Side-chain changes in a minibinder against SixA

The starting design is a 75-residue minibinder modelled against the phosphohistidine phosphatase SixA from Propionimicrobium, which it meets with its third and fourth helices and a loop. All structures and binding effects here are calculated, and experiments would be needed to confirm them.

Target: MPGIVCLVMAKKLILMRHAQAESRSGCSDHERKLSAFGRQQAKAAGQALRDDSIEMVMCSDAARTRDTLDQLDLPNNPHVEYMRALYLCSVKTLRQRISEVPDEISTLLIVAHAPSIPHLAAELSWAQDPRKADALTCAYPTATFSKFEVSGTWQELGEAKPGDKITHPLN

Starting binder: QILEAVLYAEDEKGNLIDLKKEVESLSPSQQKKLASLIDKAYEAYAKQNPSASKKQVVQMVVDDVDWLIEELKQQ

In silico complex, binder last:
């Protein structure tokens, strides 16, 4: 067991707010699709993410989050889980689902909603850059993503407190 | 005033988004705080997107209104 602990590789977490959606018009909020501008945002984000070697995606099951992920056009066919639990979920729910990710996953993307995505991004920035953490809660446009290097297990990240030094912002 | 622009924002198809009812459900103190948060978000988005039109930046703020209102109600 000690040798295995010494071989644990650094992990990467990418948090992403869905791209711009159309206004609700004759459909439920869950069914709102991306606007034309939102599709453009998601395509640009996908180009920026192409080299991140994303292995697993947890995606809210709303139309706008699924559309965002589709438009990202991620290479290497990551394993995707669509989750009703992530639809308009709390930061606590995000952390719970992160804690359940298998540790063989090195790079995880989450596509979900505000305010939980920007709030979690702020919590993960706090120990290293509290001014950035404050800024993230004020403005986090649609299709924004935040990248973090994780120095522990996914369970440790899910259970960590905002002041813990388990993450290092990468962007 | 950016709050007024947000209240009468239209989607890509020209339909009024109509956030007025939800904003009017807030207390006067919460409405003042919302106006301040909206101005702050607008300035941040405008700075991040110097080539964007005022209408485009207002739309970015419109995308945030629901979460800003939810945060105010939790205070």
């Amino acid at each position: 067991m000690p040798g295995i602990v010494c071989l644990v590789m650094a992990k990467k977490l990418i948090l992403m707010r869905h791209a711009q959606a159309e206004s609700r018009s004759g459909c439920s909020d869950h069914e709102r699709k991306l606007s034309a501008f939102g599709r453009q945002q998601a395509k640009a984000a996908g180009q920026a993410l192409r080299d991140d070697s994303i292995e697993m995606v947890m995606c809210s099951d709303a139309a706008r989050t699924r559309d965002t992920l589709d438009q990202l056009d991620l290479p290497n066919n990551p394993h995707v889980e669509y989750m009703r639990a992530l639809y308009l979920c709390s930061v606590k729910t995000l952390r719970q689902r992160i804690s359940e990710v298998p540790d063989e996953i090195s790079t995880l993307l989450i596509v979900a909603h505000a305010p939980s995505i920007p709030h979690l991004a702020a919590e993960l920035s706090w120990a290293q850059d509290p001014r950035k953490a404050d800024a993230l809660t004020c403005a986090y446009p649609t299709a924004t993503f935040s990248k973090f290097e994780v120095s522990g297990t996914w369970q440790e990240l899910g259970e960590a407190k905002p002041g813990d030094k388990i993450t290092h912002p990468l962007n | 005033q950016i709050l007024e622009a947000v209240l009468y924002a239209e989607d890509e198809k020209g339909n009024l988004i109509d956030l007025k009812k939800e904003v009017e459900s807030l207390s006067p103190s919460q409405q003042k705080k919302l106006a301040s948060l909206i101005d702050k978000a607008y300035e941040a988005y405008a700075k991040q997107n110097p080539s964007a039109s005022k209408k485009q930046v207002v739309q970015m703020v419109v995308d945030d209104v629901d979460w800003l209102i939810e945060e105010l109600k939790q205070q």

On binder helix 4, Asp63 hydrogen bonds to target Gln20 and, through its backbone, to target Arg17, which also forms a salt bridge with binder Asp64. Further along, binder Trp67 lies against target Ala114, Pro115, Pro118 and Tyr140, and binder Glu71 hydrogen bonds to target His119. Binder Tyr45, on helix 3, rests on target Ala139, Tyr140 and Pro141, while Glu12 in the binder's loop reaches target Ser35, Ala36 and Phe37. This design is the current lead until a mutant improves on it.

The first mutant, Glu12Asp with Ile17Val, is predicted to be tolerated, with no real gain, so neither loop change is kept. The shorter Asp12 loses the hydrogen bonds to target Ser35 and the backbone of Ala36 and Phe37, while position 17 still just grazes target Ser23. Those bonds seem to contribute little.

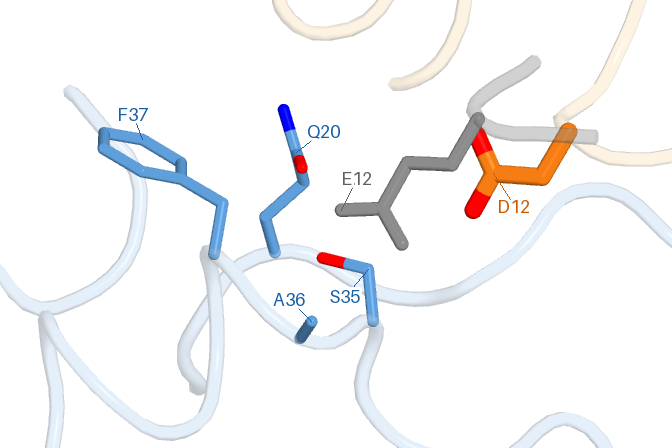
Glu12Asp beside target Ser35, Ala36 and Phe37, with the old side chain gray, the new one orange and target residues blue. Dashes in these pictures mark polar contacts in a single prediction; the discussion ignores those that don't recur across predictions.

Tyr45Gln with Glu71Arg is disfavored by the calculation. Glutamine removes the ring that lay on target Ala139 to Pro141, and arginine reverses the charge next to target His119. Either could be responsible, and the mutant cannot be placed reliably enough to read its contacts.

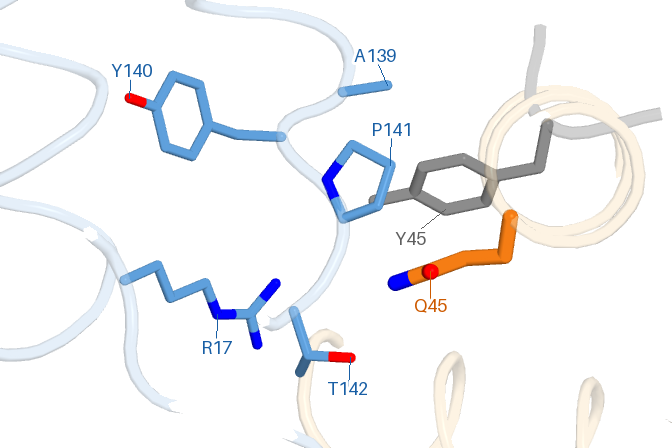
Tyr45Gln with target Ala139, Tyr140 and Pro141.

With Glu12Leu and Ala44Leu, predicted affinity decreases, and the binding geometry is uncertain. Leucine cannot make Glu12's side-chain hydrogen bonds, but aspartate lost them without penalty. The cost may instead come from a greasy group at a polar spot, or from added bulk on helix 3, where Ala44 only brushed target Ala139.

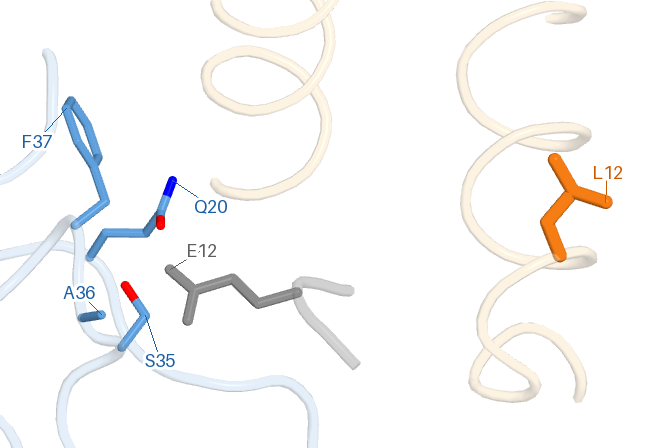
Glu12Leu laid onto the earlier design's pose, near target Ser35, Ala36 and Phe37.

Ile17Leu plus Asp64Glu is predicted to be harmful. Both changes are conservative, but a longer acid may fit the salt bridge to target Arg17 less well. With no dependable model of this complex, an effect of Leu17 near target Ser23 cannot be excluded.

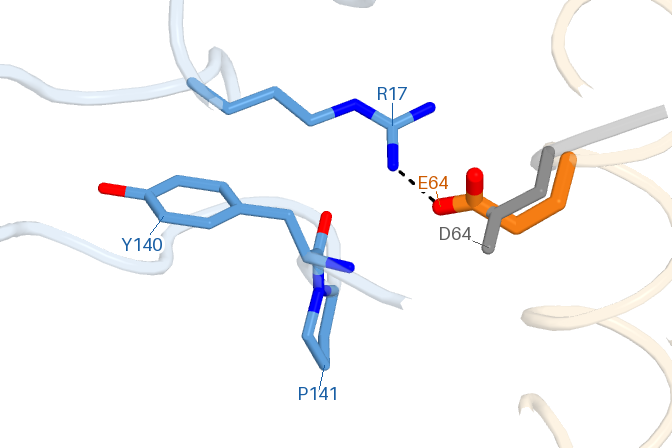
Asp64Glu with target Arg17, Tyr140 and Pro141.

Asp63Asn and Trp67Asn together are predicted to be damaging. One removes a negative charge near target Arg17 and Gln20, and the other replaces a broad ring on the target's Pro115 patch with a small amide. No clear docking emerges to tell these losses apart.

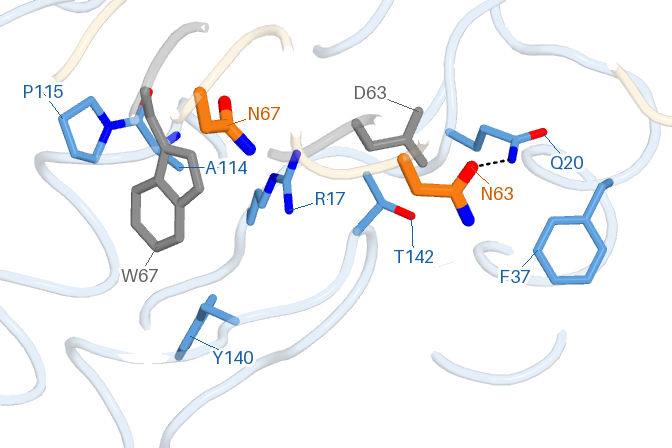
Trp67Asn and Asp63Asn among target Arg17, Gln20, Pro115 and Tyr140.

Trp67Met alone lowers predicted affinity. Its placement is unresolved, but a flexible hydrophobic chain apparently cannot stand in for the flat indole against target Ala114, Pro115, Pro118 and Tyr140.

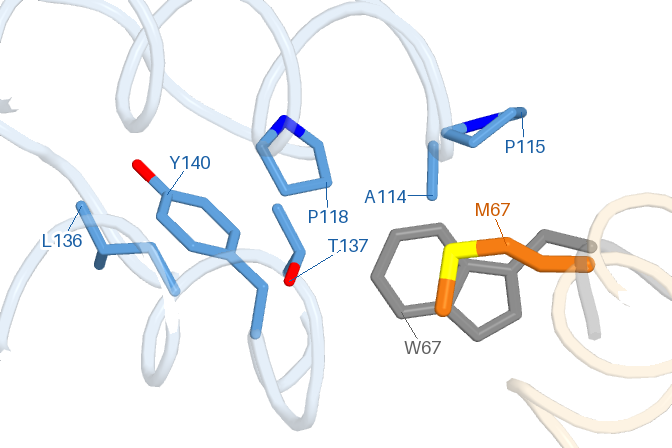
Trp67Met with target Ala114, Pro115, Pro118 and Tyr140.

Ala44Arg with Tyr45Phe is disfavored in the calculation. Phenylalanine keeps the ring but lacks the hydroxyl that probably bonds to the backbone of target Tyr140, and arginine adds bulk and charge near target Ala139. The modelled complex is too uncertain to say which matters.

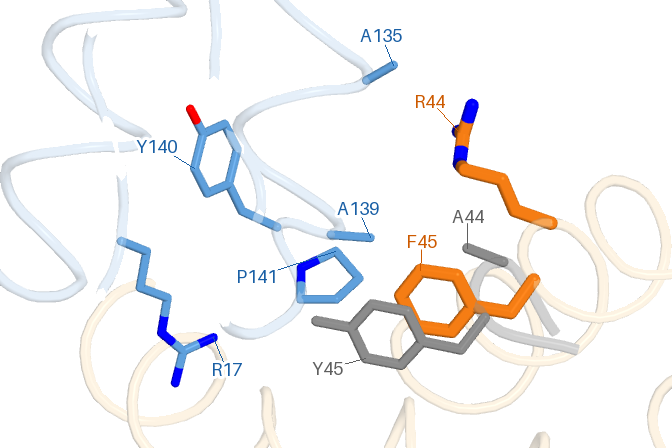
Tyr45Phe and Ala44Arg near target Ala139, Tyr140 and Pro141.

For Asp11His with Glu71His, predicted affinity decreases. Binder Asp11, in the loop, only skimmed target Ser23, whereas Glu71 bonded to target His119. Disturbing that bond or removing negative charge could explain the result, though there is no trustworthy structure to check.

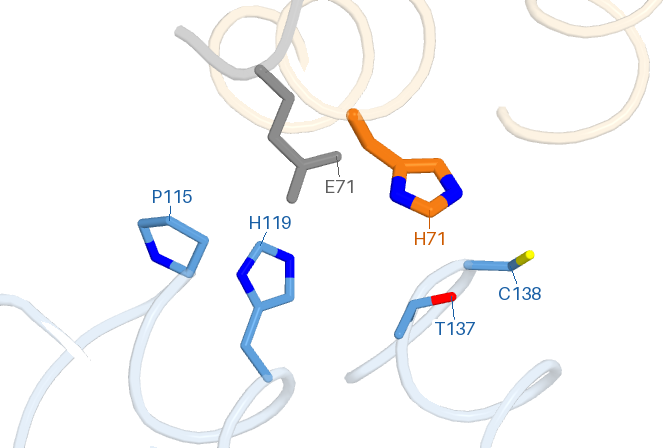
Glu71His with target Pro115 and His119.

Trp67Glu with Glu71Leu increases predicted affinity, and this mutant becomes the current lead. The binder shifts on the target. Glu67 trades tryptophan's hydrophobic contacts for salt bridges to target Arg17 and Arg64 and hydrogen bonds to target His18 and His113. Such a cluster of arginines and histidines suits an anion, which probably explains why an acid can work where asparagine and methionine did not. Leu71 gives up the bond to target His119 and rests on target Pro115. Binder Asp66 now meets target Arg32, and binder Glu70 pairs with target Arg24, though it also nears the like-charged target Asp29. The gain belongs to the two changes jointly.

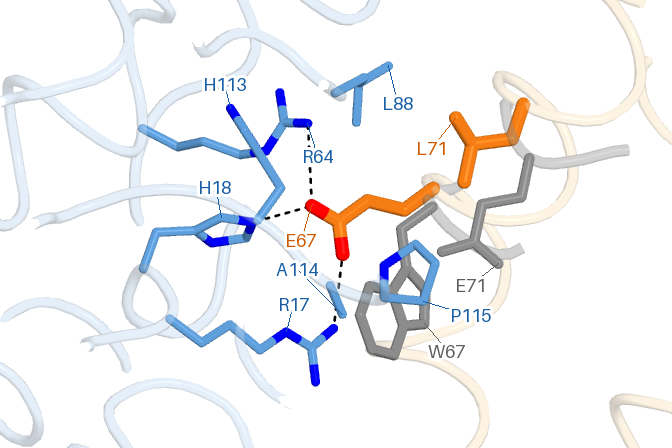
Trp67Glu and Glu71Leu, with the old binder laid onto the new pose, among target Arg17, His18, Arg64, His113 and Pro115.

Glu22Lys with Leu71Glu is predicted to be very damaging. Binder Glu22, on helix 2, lay against target Arg24, where lysine would be expected to repel, and Glu71 takes away leucine's nonpolar contact with target Pro115. Even with Glu67 present, the binder finds no well-defined position.

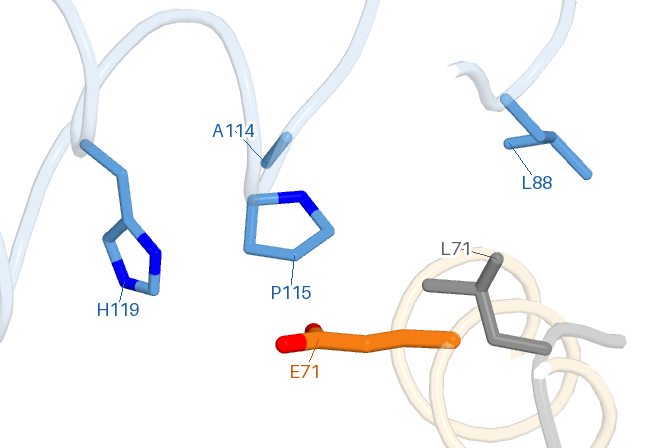
Leu71Glu laid onto the earlier design's pose, near target Leu88, Pro115 and His119.

Glu67Thr makes predicted affinity fall sharply, leaving no convincing bound arrangement. Threonine is neutral and probably too short to reach target Arg17, Arg64, His18 and His113. As a lone change, it shows how much the current lead depends on this glutamate.

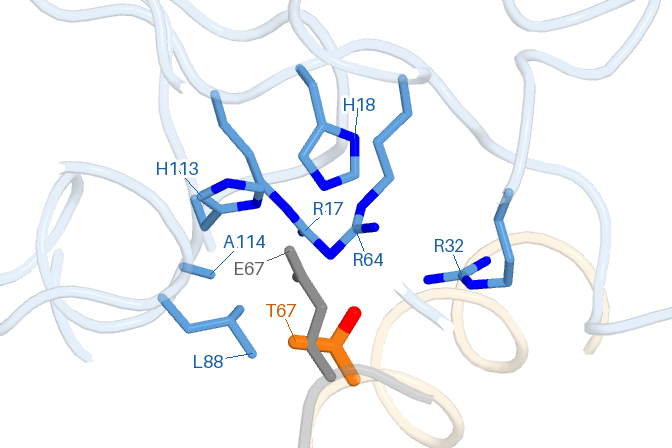
Glu67Thr with target Arg17, His18, Arg64 and His113.

Glu70Leu plus Leu71Ile is predicted to be harmless but no better, so the current lead stays. Leu70 still touches target Asp29 and Leu88, shedding both the salt bridge to target Arg24 and the repulsion from Asp29, which may cancel out. Ile71 keeps the contact with target Pro115, and binder Tyr45 picks up a hydrogen bond to the backbone of target Tyr140.

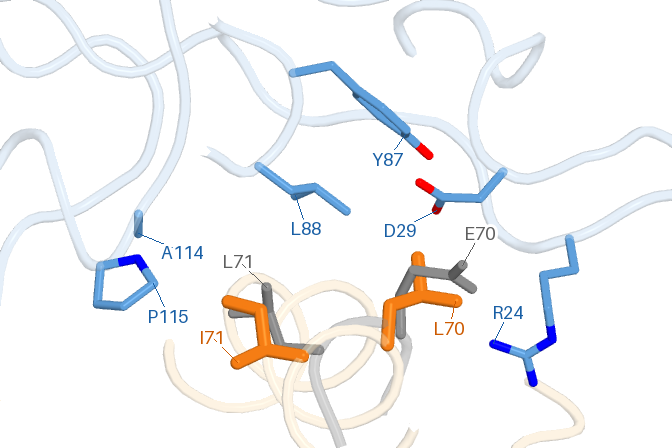
Glu70Leu and Leu71Ile with target Arg24, Asp29, Leu88 and Pro115.

Glu12Asp with Lys73Arg leaves predicted affinity about level and is not carried forward. In this pose either acid at position 12 bonds to the backbone of target Phe37, and either base at 73, on helix 4, sits near the positive target Arg24. Binder Asp66 loses a salt bridge to that arginine at no evident cost.

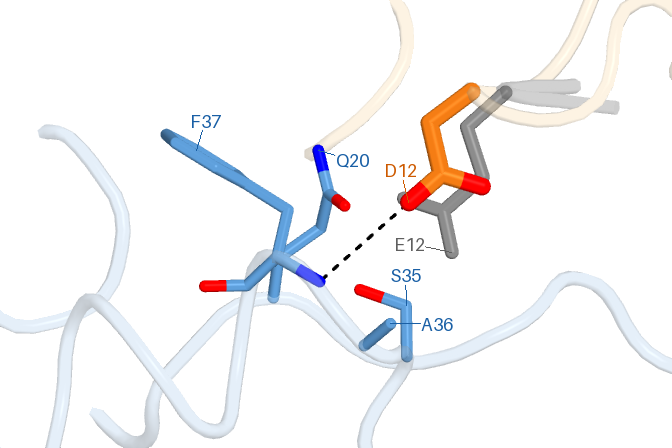
Glu12Asp near target Ser35, Ala36 and Phe37.

Met60Gln is favored by the calculation and joins the current lead. The methionine, on helix 4, had no consistent contact with the target, and glutamine only just reaches target Pro141. So light a touch does not explain the gain.

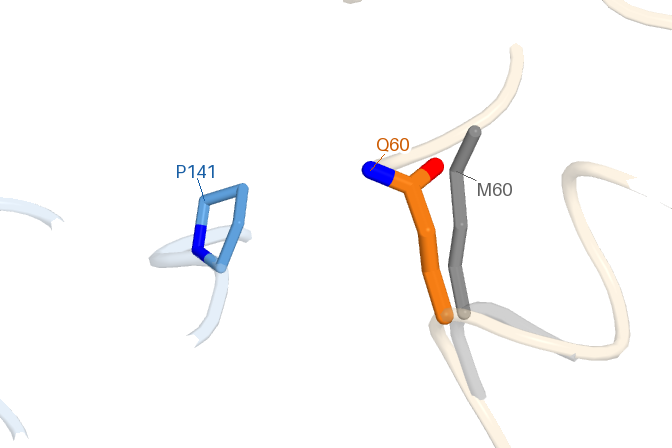
Met60Gln beside target Pro141.

Asp63Ser with Glu67Ser is predicted to be severely harmful, and the complex cannot be modelled with confidence. Ser67 has no charge to offer target Arg17 and Arg64, and Ser63 shortens a side chain that met target Gln20 and Thr142. Given the threonine result, losing Glu67 could be enough, so Asp63's share is unknown.

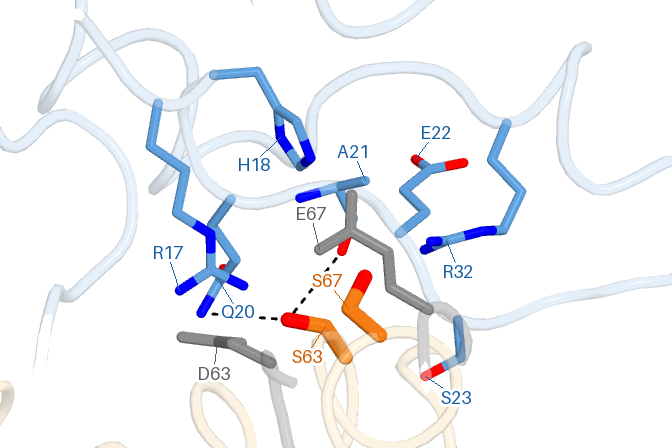
Glu67Ser and Asp63Ser with target Arg17, His18, Gln20 and Arg32.

Leu3Tyr with Leu68Gln brings a large increase in predicted affinity, and both changes are kept. Neither position, on helices 1 and 4 respectively, makes steady contact with the target before or after. Elsewhere, binder Tyr45 gains packing and a hydrogen bond to the backbone at target Tyr140, binder Glu67 adds a bond to the backbone of target Ala114, and binder Asp66 loses its salt bridge to target Arg24. The changes may act indirectly by adjusting how the helices settle, but neither is tested alone.

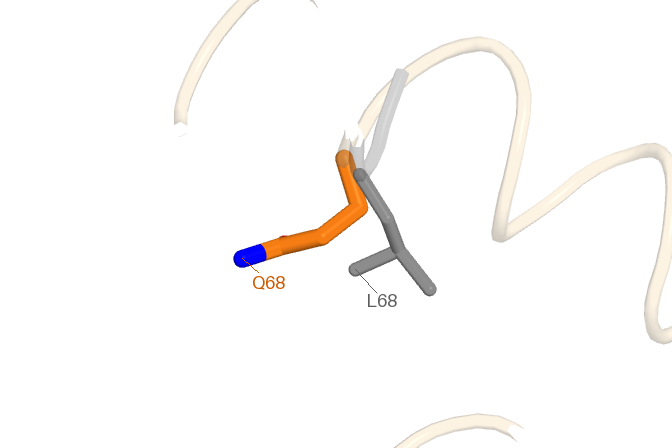
Leu68Gln, with no target residue close enough to draw.

Glu67Val is strongly disfavored by the calculation, which yields no reliable placement. Valine's short, nonpolar side chain can supply neither the salt bridges to target Arg17 and Arg64 nor the hydrogen bonds to target His18, His113 and Ala114.

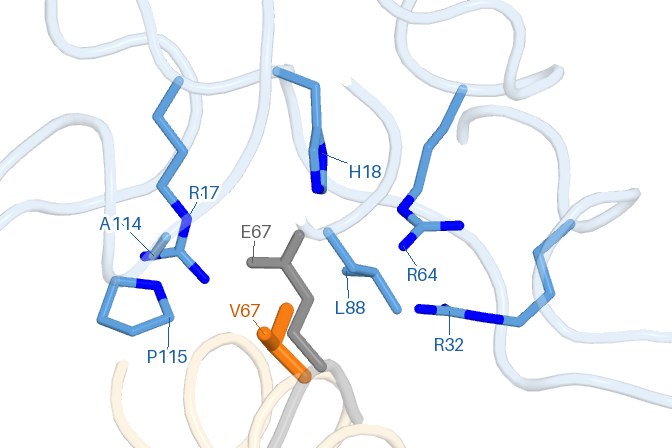
Glu67Val with target Arg17, His18, Arg64 and Ala114.

The best design overall carries Leu3Tyr, Met60Gln, Trp67Glu, Leu68Gln and Glu71Leu. Its predicted affinity is far above that of the start, and its interface is modelled with confidence.

Final binder: QIYEAVLYAEDEKGNLIDLKKEVESLSPSQQKKLASLIDKAYEAYAKQNPSASKKQVVQQVVDDVDEQIELLKQQ

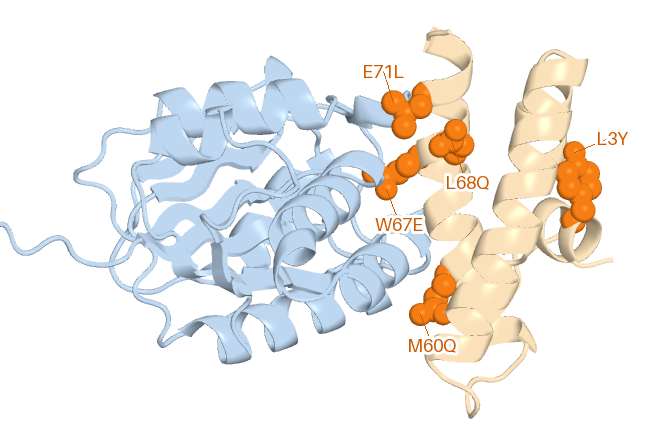
The whole final complex, with the target pale blue, the binder pale orange and side chains that differ from the start as orange spheres.

Above all, the predictions favor a glutamate at binder position 67, reaching into the target's cluster of Arg17, His18, Arg64 and His113. Other acids support it in the final model: binder Asp63 meets target Gln20, Asp64 pairs with target Arg17, Asp66 with target Arg32, and Glu22 with target Arg24. Beside this charged centre, the calculations favor leucine or isoleucine at 71 against target Pro115, and tyrosine at 45 against target Ala139 to Pro141, although none of these supporting positions is tested by a lone change. Gln60 and the pairing of Tyr3 with Gln68 are also predicted to be helpful despite little or no direct contact.

Binder position 12 tolerates either acid, 70 accepts leucine and 73 accepts arginine. The predictions argue most strongly against a short, neutral residue at 67, and against combining lysine at 22 with an acid at 71. They also advise caution about replacing Tyr45 or enlarging Ala44, since every mutant that does so is disfavored.